Redesigning a nanobody against nucleoid-associated protein CL705_03550

The target is nucleoid-associated protein CL705_03550 from Chloroflexota: MFNNAMMKQAKKMQEKMKEAQEEIAKMETEGSSGGISIKMIGGKTIEEVTVSEKIFEQRDKSLLEKFIKDAVNDATNKADKAAQKKMKKVTGGIKIPGLF

The starting binder is this nanobody, with both chains numbered sequentially: EVQLVESGGGVVQPGRSLRLSCAASGFTYENYLMHWVRQAPGKGLEWIGNIDSGGNTKYNPSLKSLVTISRDDSTNTLYLQMNSLRAEDTAIYYCARVDYPPGSPRSGFFRALYWGKGTLVTVSS

Co-folded model of the target and the binder:
Amino acid sequence: MFNNAMMKQAKKMQEKMKEAQEEIAKMETEGSSGGISIKMIGGKTIEEVTVSEKIFEQRDKSLLEKFIKDAVNDATNKADKAAQKKMKKVTGGIKIPGLF
Amino acid sequence: EVQLVESGGGVVQPGRSLRLSCAASGFTYENYLMHWVRQAPGKGLEWIGNIDSGGNTKYNPSLKSLVTISRDDSTNTLYLQMNSLRAEDTAIYYCARVDYPPGSPRSGFFRALYWGKGTLVTVSS
């Protein structure tokens, strides 16, 4: 009785963990800065980059490079936070070094 | 292909000691950081500690005085020594390997957790 309940609990946790990892791998996040927009999949693949007409027409290479960097970092930070939140919900806030 | 098999669980009296084993196969064991985690009835996962390829250990501060992790790279075996066991140590114990997903940069956001079916430890008077 006790062993069966614990084994069921363990299997459910492992299934939820696998599902959360799969959801993270396909989630979409968007970061932006200064007329640059980055759409990111799974926190690692950039799906789309858009550049506003306004920033393009400024013809300022350094400003463009800054906004691209900021937009990518924004998308990455949002993806990281979303992944951490989803994993915390499944694990109950476990802190395994290296797992996030 | 990656397989982790925990063993050594059972029913023990409070105050006793117990050593758990984890047999690893399907990967180059000596190169990996290995973890122990546990799940008590009705609770979430709790990290116990880890051991790196050089034998350096880190522990959950709340368990540090009660546990010792070791590894034998010649037999691909991870060990957890537990002392002065208490009723609250009743749990399923897992060994685990945490990796980056295939094709990810080392600093990628997502990490895969490989773990076994666990071994049950019941501390009962």
């Amino acid at each position: 009785m006790f062993n069966n309940a614990m084994m069921k609990q363990a299997k459910k946790m492992q299934e939820k963990m696998k599902e959360a990892q799969e959801e993270i791998a396909k989630m979409e996040t968007e970061g932006s800065s200064g007329g640059i927009s980055i759409k990111m999949i799974g926190g690692k693949t950039i799906e789309e980059v858009t550049v506003s007409e306004k920033i393009f027409e400024q013809r300022d290479k350094s400003l463009l490079e800054k906004f691209i960097k900021d937009a990518v970092n924004d998308a990455t930070n949002k993806a990281d936070k979303a992944a951490q939140k989803k994993m915390k919900k499944v694990t109950g806030g476990i802190k395994i070094p290296g797992l996030f | 292909e990656v397989q982790l098999v925990e063993s050594g669980g059972g029913v023990v009296q409070p105050g006793r000691s117990l050593r758990l084993s984890c047999a690893a196969s399907g990967f180059t064991y000596e190169n990996y950081l290995m973890h122990w985690v546990r799940q008590a009835p009705g609770k979430g996962l709790e990290w116990i500690g880890n051991i790196d390829s050089g034998g350096n250990t880190k522990y959950n501060p709340s368990l540090k005085s009660l546990v010792t992790i070791s590894r034998d790279d010649s037999t691909n075996t991870l060990y957890l020594q537990m002392n002065s066991l208490r009723a609250e140590d009743t749990a399923i114990y897992y060994c685990a390997r945490v990796d980056y997903p295939p094709g990810s940069p080392r600093s990628g956001f997502f990490r895969a957790l490989y773990w076994g079916k666990g071994t049950l430890v019941t501390v009962s008077s």

All structures and effects described here come from computation, not experiment.

Problem: Binder His35 rests on target Ile96 and Pro97, while binder Ala112 grazes target Gln21. What does H35W/A112H do?

Solution: The design is a poorer predicted binder than the start, with no reliable pose. The larger side chains may not fit.

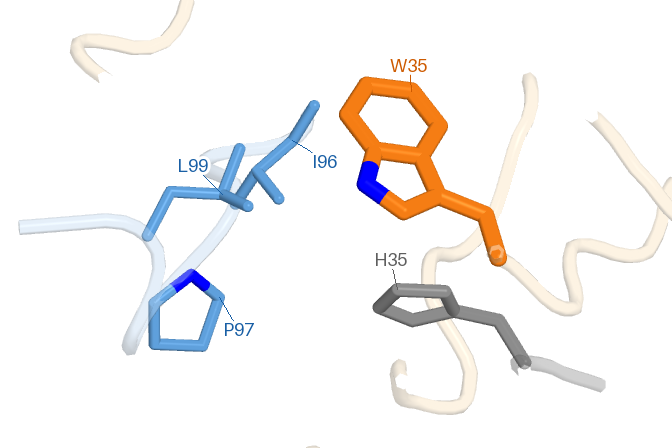
H35W is shown with the old side chain in gray, the new in orange, and target Ile96, Pro97 and Leu99 in blue. Each close-up shows one of several predicted models, with close polar atoms joined by dashes; the text counts only contacts that most of the models share.

Problem: Binder Phe110 nestles among target Ile24, Met27, Gly42, Gly43, Ala83 and Phe100, and binder Leu113 brushes target Met17 and Gln21. How does F110M/L113R fare?

Solution: Computed binding goes down, and the binder's placement is uncertain. Losing the ring or adding charge near nonpolar residues could be responsible.

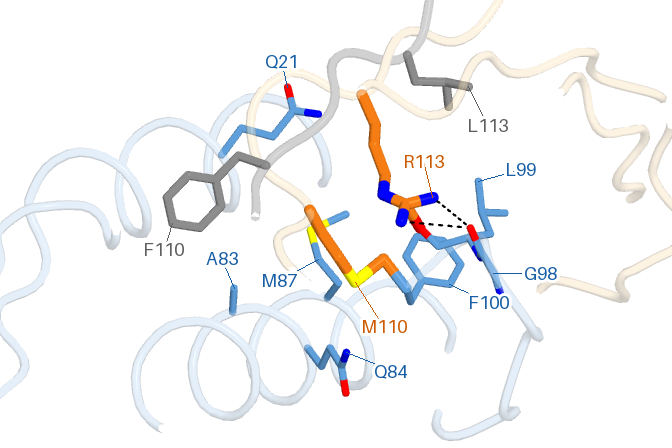
F110M/L113R is shown with target Gln21, Ala83, Met87 and Phe100.

Problem: Binder Arg111 lies against target Gly98 and Leu99, hydrogen bonding to the glycine's backbone. What about R111Q/L113K, which also replaces the binder's loosely engaged leucine?

Solution: The predicted effect is negative. Removing that hydrogen bond may contribute, but there is no dependable structure to check.

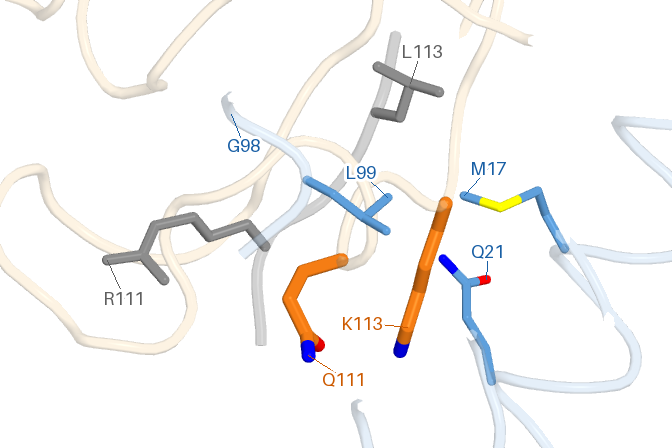
R111Q/L113K is shown with target Met17, Gln21, Gly98 and Leu99.

Problem: Binder Val98 touches target Leu99, and binder Phe110 fills the site around target Ile24. What follows from V98W/F110N?

Solution: The pair is predicted to destabilize the complex, and the pose is unresolved. Small, polar asparagine probably suits that site poorly, though tryptophan's bulk may also matter.

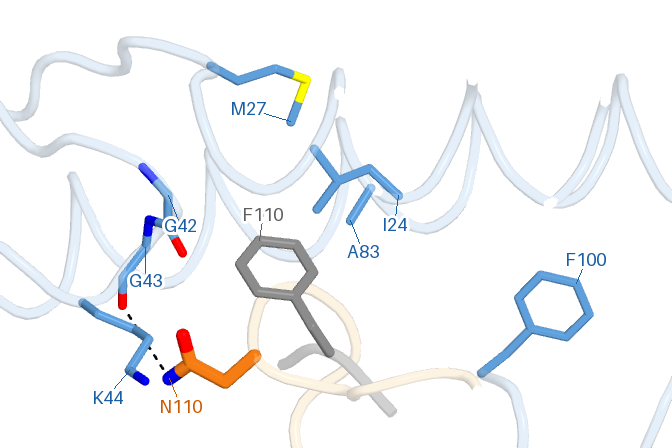
F110N is shown with target Ile24, Met27, Ala83 and Phe100.

Problem: Binder Val98 meets target Leu99, and binder Phe109 meets target Gly43. What does V98T/F109L change?

Solution: Computed binding is about level, so the start remains the running best. Threonine, shaped like valine, keeps its contact, while leucine only skims the target. Binder His35 loses target Pro97, and binder Arg111 loses its hydrogen bond.

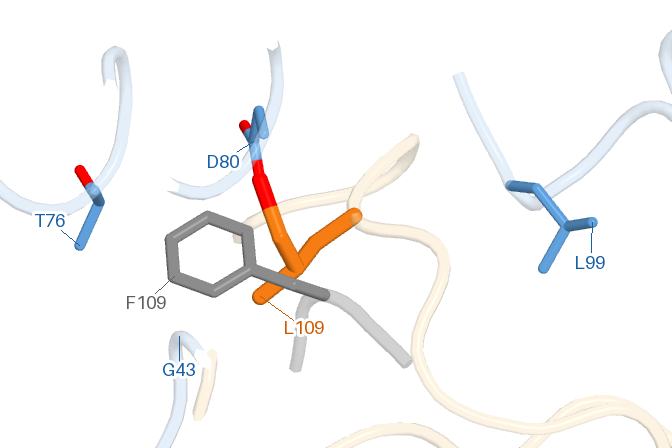
F109L is shown with target Gly43, Thr76, Asp80 and Leu99.

Problem: Binder Met34 has no lasting target contact, and binder Leu113 scarcely reaches target Met17 and Gln21. What happens with M34E/L113F?

Solution: This is a far better predicted binder and becomes the running best. Binder Phe113 packs against target Met17, Gln21, Met87, Leu99 and Phe100, and its backbone hydrogen bonds to that glutamine. Binder Tyr94 gains target Met13, and binder Tyr100 bonds to the backbone of target Gly98. The ring plausibly fills a hydrophobic hollow, although binder Glu34 could contribute without touching the target.

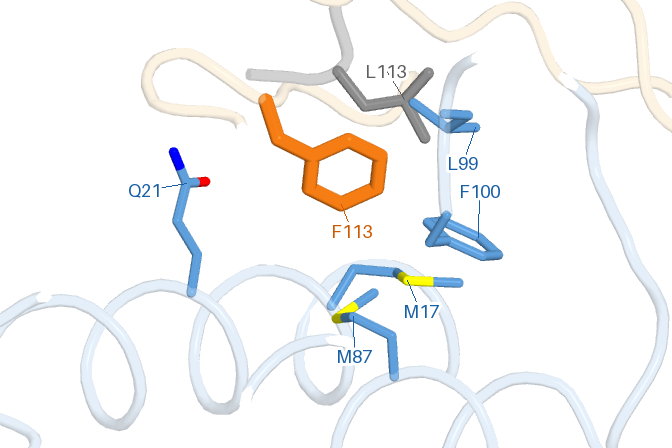
L113F is shown with target Met17, Gln21, Met87, Leu99 and Phe100.

Problem: Binder Leu33 sits on target Gly98, while binder Pro105 has no regular partner. Does L33R/P105K matter?

Solution: The predicted effect is neutral, and the running best stays. The new arginine only grazes the glycine, a loss perhaps offset by a salt bridge from binder Arg106 to target Asp80.

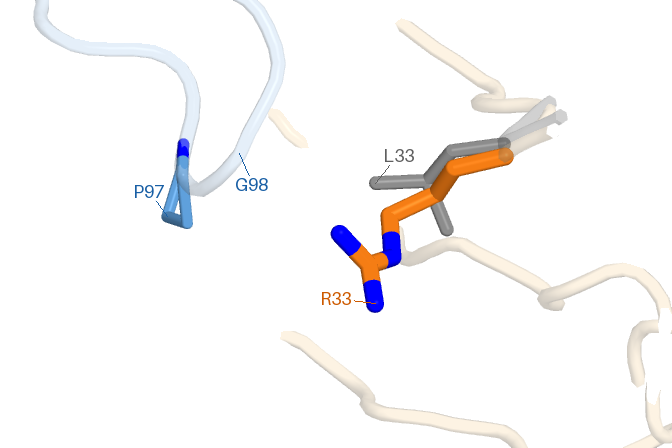
L33R is shown with target Pro97 and Gly98.

Problem: Binder Asn50 and Gly108 lightly touch target Pro97 and Asp80, respectively. How does N50D/G108M compare?

Solution: It roughly ties the running best by the score and is set aside. The methionine reaches target Ala83, Gln84 and Phe100, but binder Phe113 loses the last of these, suggesting a trade of contacts.

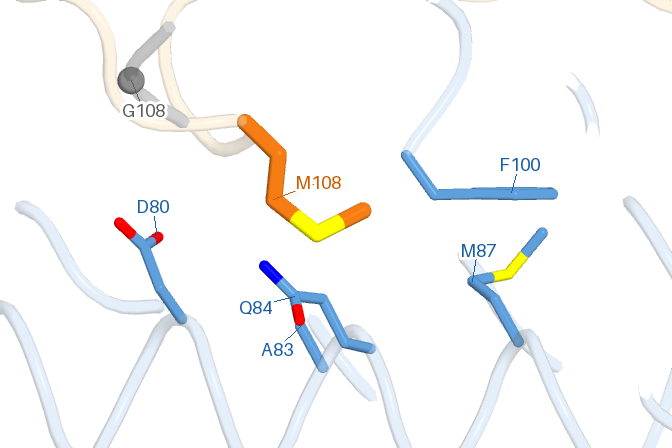
G108M is shown with target Ala83, Gln84 and Phe100, the old binder overlaid on the new pose.

Problem: Binder Gly108 skims target Asp80, and binder Phe113 spans the hollow between target Met17 and Phe100. What comes of G108N/F113L?

Solution: Computed binding hardly moves, and neither substitution is kept. Leucine holds only target Gln21 and Leu99, backbone hydrogen bond included, while asparagine meets target Gly98. Either asparagine compensates, or the earlier gain depends on more than the ring.

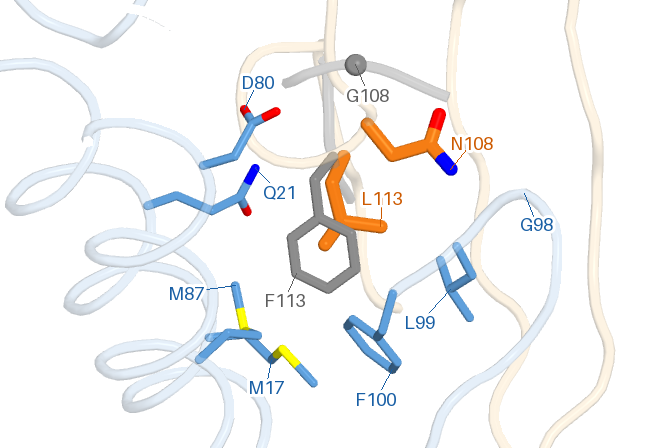
G108N/F113L is shown with target Gln21, Asp80, Gly98 and Leu99.

Problem: Binder Phe109 now lies on target Ile24 and Ala83, with binder Phe113 in its hollow. What is the effect of F109T/F113H?

Solution: The design is inferior by the score. Threonine contacts target Asp80, and histidine misses target Met17 and Met87. A smaller, more polar ring likely matches those methionines less well.

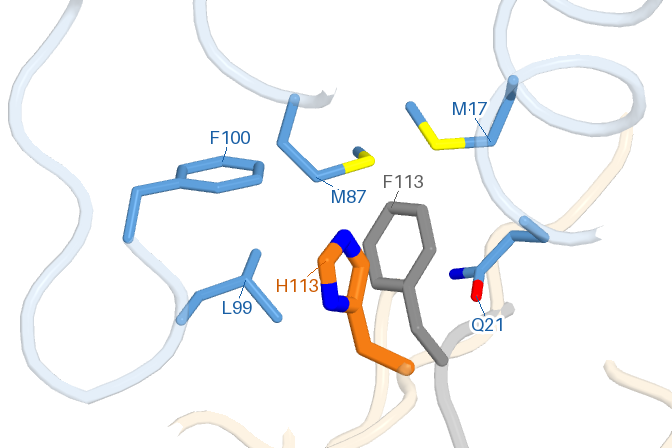
F113H is shown with target Met17, Met87 and Phe100.

Problem: Binder Leu33 contacts target Gly98, while binder Arg111 no longer has a stable partner. Where does L33K/R111D lead?

Solution: Computed binding falls. The pose shifts, and the binder's framework loses contacts with target Met6, Ala10 and Met13. Neither new side chain engages firmly, so the charge changes may act indirectly.

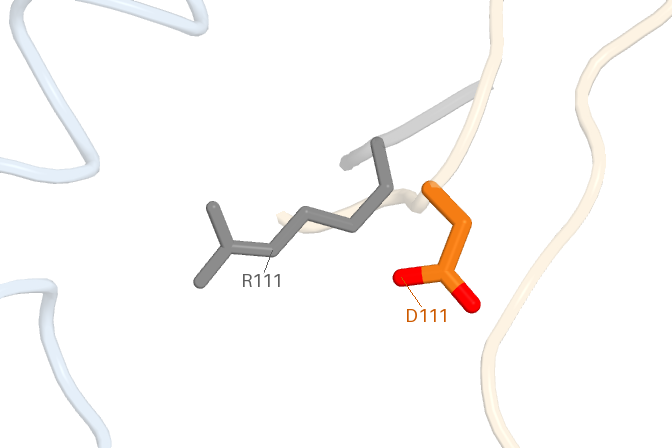
R111D is shown with the old binder overlaid on the new pose and no target residue near enough to draw.

Problem: Binder Val98 touches target Leu99, and binder Phe109 covers target Ile24 and Ala83. What does V98T/F109S bring?

Solution: Predicted stability is essentially unchanged, and the running best stands. Threonine hydrogen bonds to the backbone of target Gly98 and Leu99, possibly balancing the packing that serine gives up.

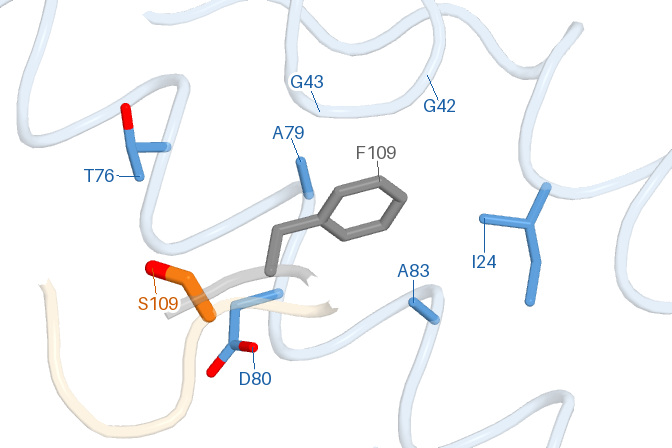
F109S is shown with target Ile24, Thr76, Asp80 and Ala83.

Problem: Binder Gly108 borders target Asp80, and binder Phe113 occupies the methionine-lined hollow. How does G108R/F113T perform?

Solution: It is a far poorer predicted binder. Arginine forms a salt bridge with target Asp80, but threonine retains only target Leu99. The lost packing and backbone hydrogen bond probably outweigh the new charge pair.

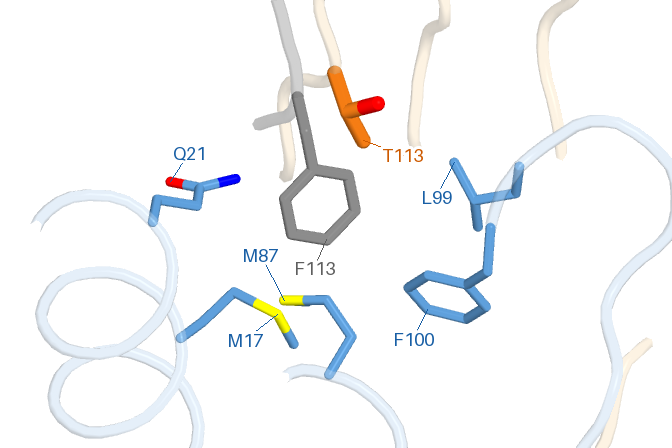
F113T is shown with target Met17, Gln21, Met87 and Leu99.

Problem: Binder Glu30 makes no consistent contact, while binder Phe109 leans on target Ile24 and Ala83. What about E30S/F109L?

Solution: The predicted effect is negligible, and the pair is not kept. Leucine settles against target Thr76 and Asp80 instead, suggesting an adaptable position.

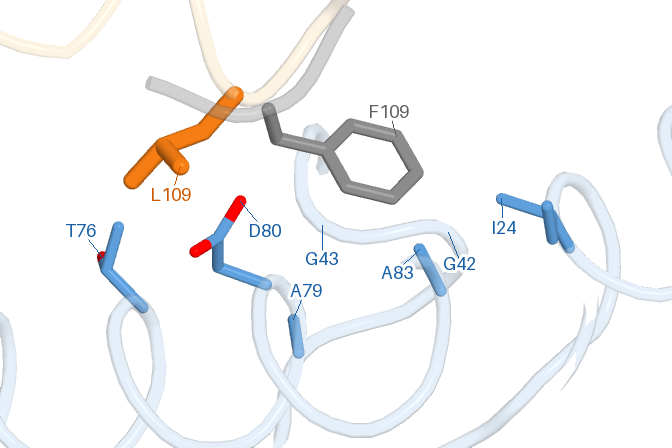
F109L is shown with target Ile24, Thr76, Asp80 and Ala83.

Problem: Binder Arg111 lacks a regular partner, whereas binder Phe113 touches target Met17, Gln21, Met87, Leu99 and Phe100. What does R111S/F113R do?

Solution: It is predicted to destabilize the complex greatly. The new arginine keeps only target Leu99, and the backbone hydrogen bond disappears. A charged group is likely costly in such nonpolar surroundings.

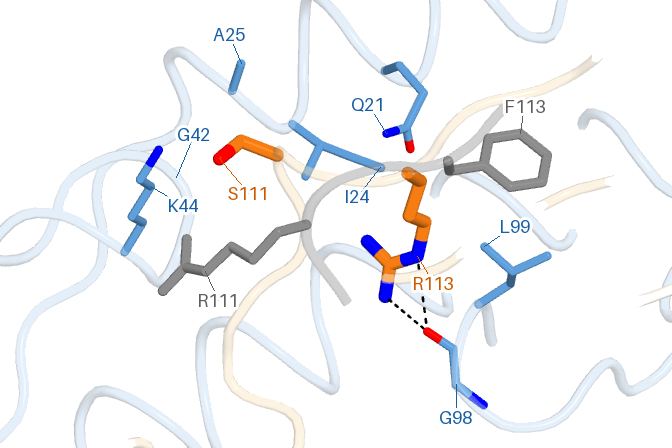
R111S/F113R is shown with target Gln21, Ile24, Gly98 and Leu99.

Problem: Neither Arg111 nor Ala112 of the binder holds a lasting target contact. How does R111N/A112R fare?

Solution: Computed binding goes up, making this the running best. Binder Arg112 packs against and hydrogen bonds to target Gln21, which the asparagine just brushes. Arginine seems better placed one position along, though neither substitution is tested alone.

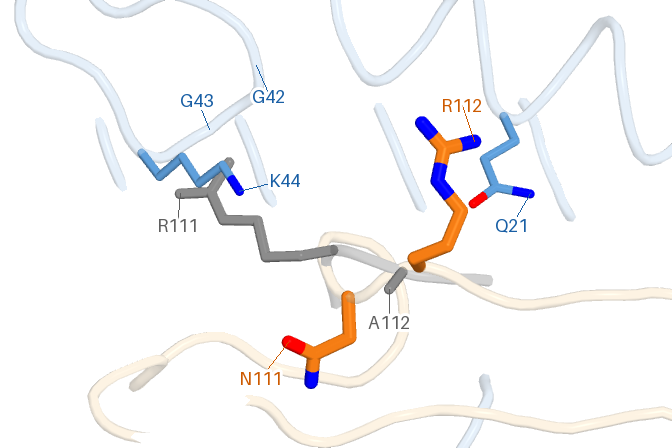
R111N/A112R is shown with target Gln21, Gly42, Gly43 and Lys44.

Problem: Binder Arg106 hydrogen bonds to the backbone of target Gly43, and binder Phe113 still fills its hollow. What results from R106H/F113Y?

Solution: The predicted effect is strongly negative. Histidine loses the hydrogen bond, tyrosine misses target Met17 and Met87, and framework contacts with target Phe2 vanish. The added hydroxyl may suit the hollow poorly, but either substitution could be responsible.

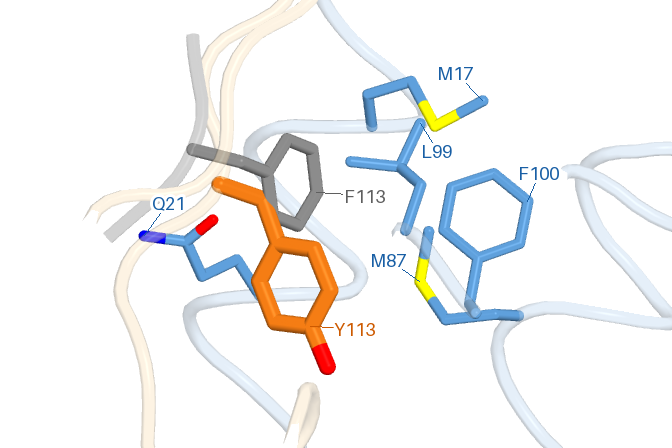
F113Y is shown with target Met17, Gln21, Met87 and Phe100.

The best design overall carries M34E/R111N/A112R/L113F and is a far better predicted binder than the start, with an interface modelled at moderate confidence: EVQLVESGGGVVQPGRSLRLSCAASGFTYENYLEHWVRQAPGKGLEWIGNIDSGGNTKYNPSLKSLVTISRDDSTNTLYLQMNSLRAEDTAIYYCARVDYPPGSPRSGFFNRFYWGKGTLVTVSS

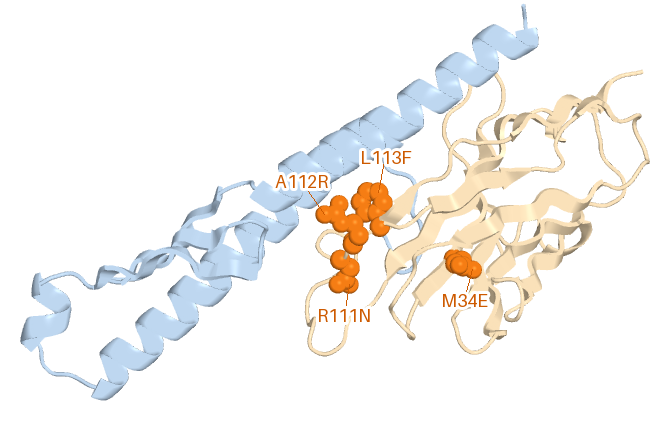
The whole complex is shown with the target in pale blue, the binder in pale orange and the substituted side chains as orange spheres.

The predictions favor nonpolar packing from the binder's CDR3 loop. Binder Phe113 joins the target's helical Met17 and Met87 to its tail at Leu99 and Phe100. Leucine is tolerated there in one pairing, but every design with a polar or charged replacement, including tyrosine, fares worse. Binder Phe110 also appears worth keeping against target Ile24, Met27 and Ala83. Both lessons rest on paired substitutions.

Around this core, the favored design uses binder Arg112 to hydrogen bond with target Gln21, and binder Tyr100 and Arg106 to reach the target's backbone. Nonpolar framework residues, including binder Leu45, Trp47, Ile92 and Trp115, cover the target's first helix and tail, though they are never varied. Binder position 109 seems permissive. The predictions argue mainly against trading the rings at binder positions 110 and 113 for polar side chains, even when a salt bridge is gained nearby.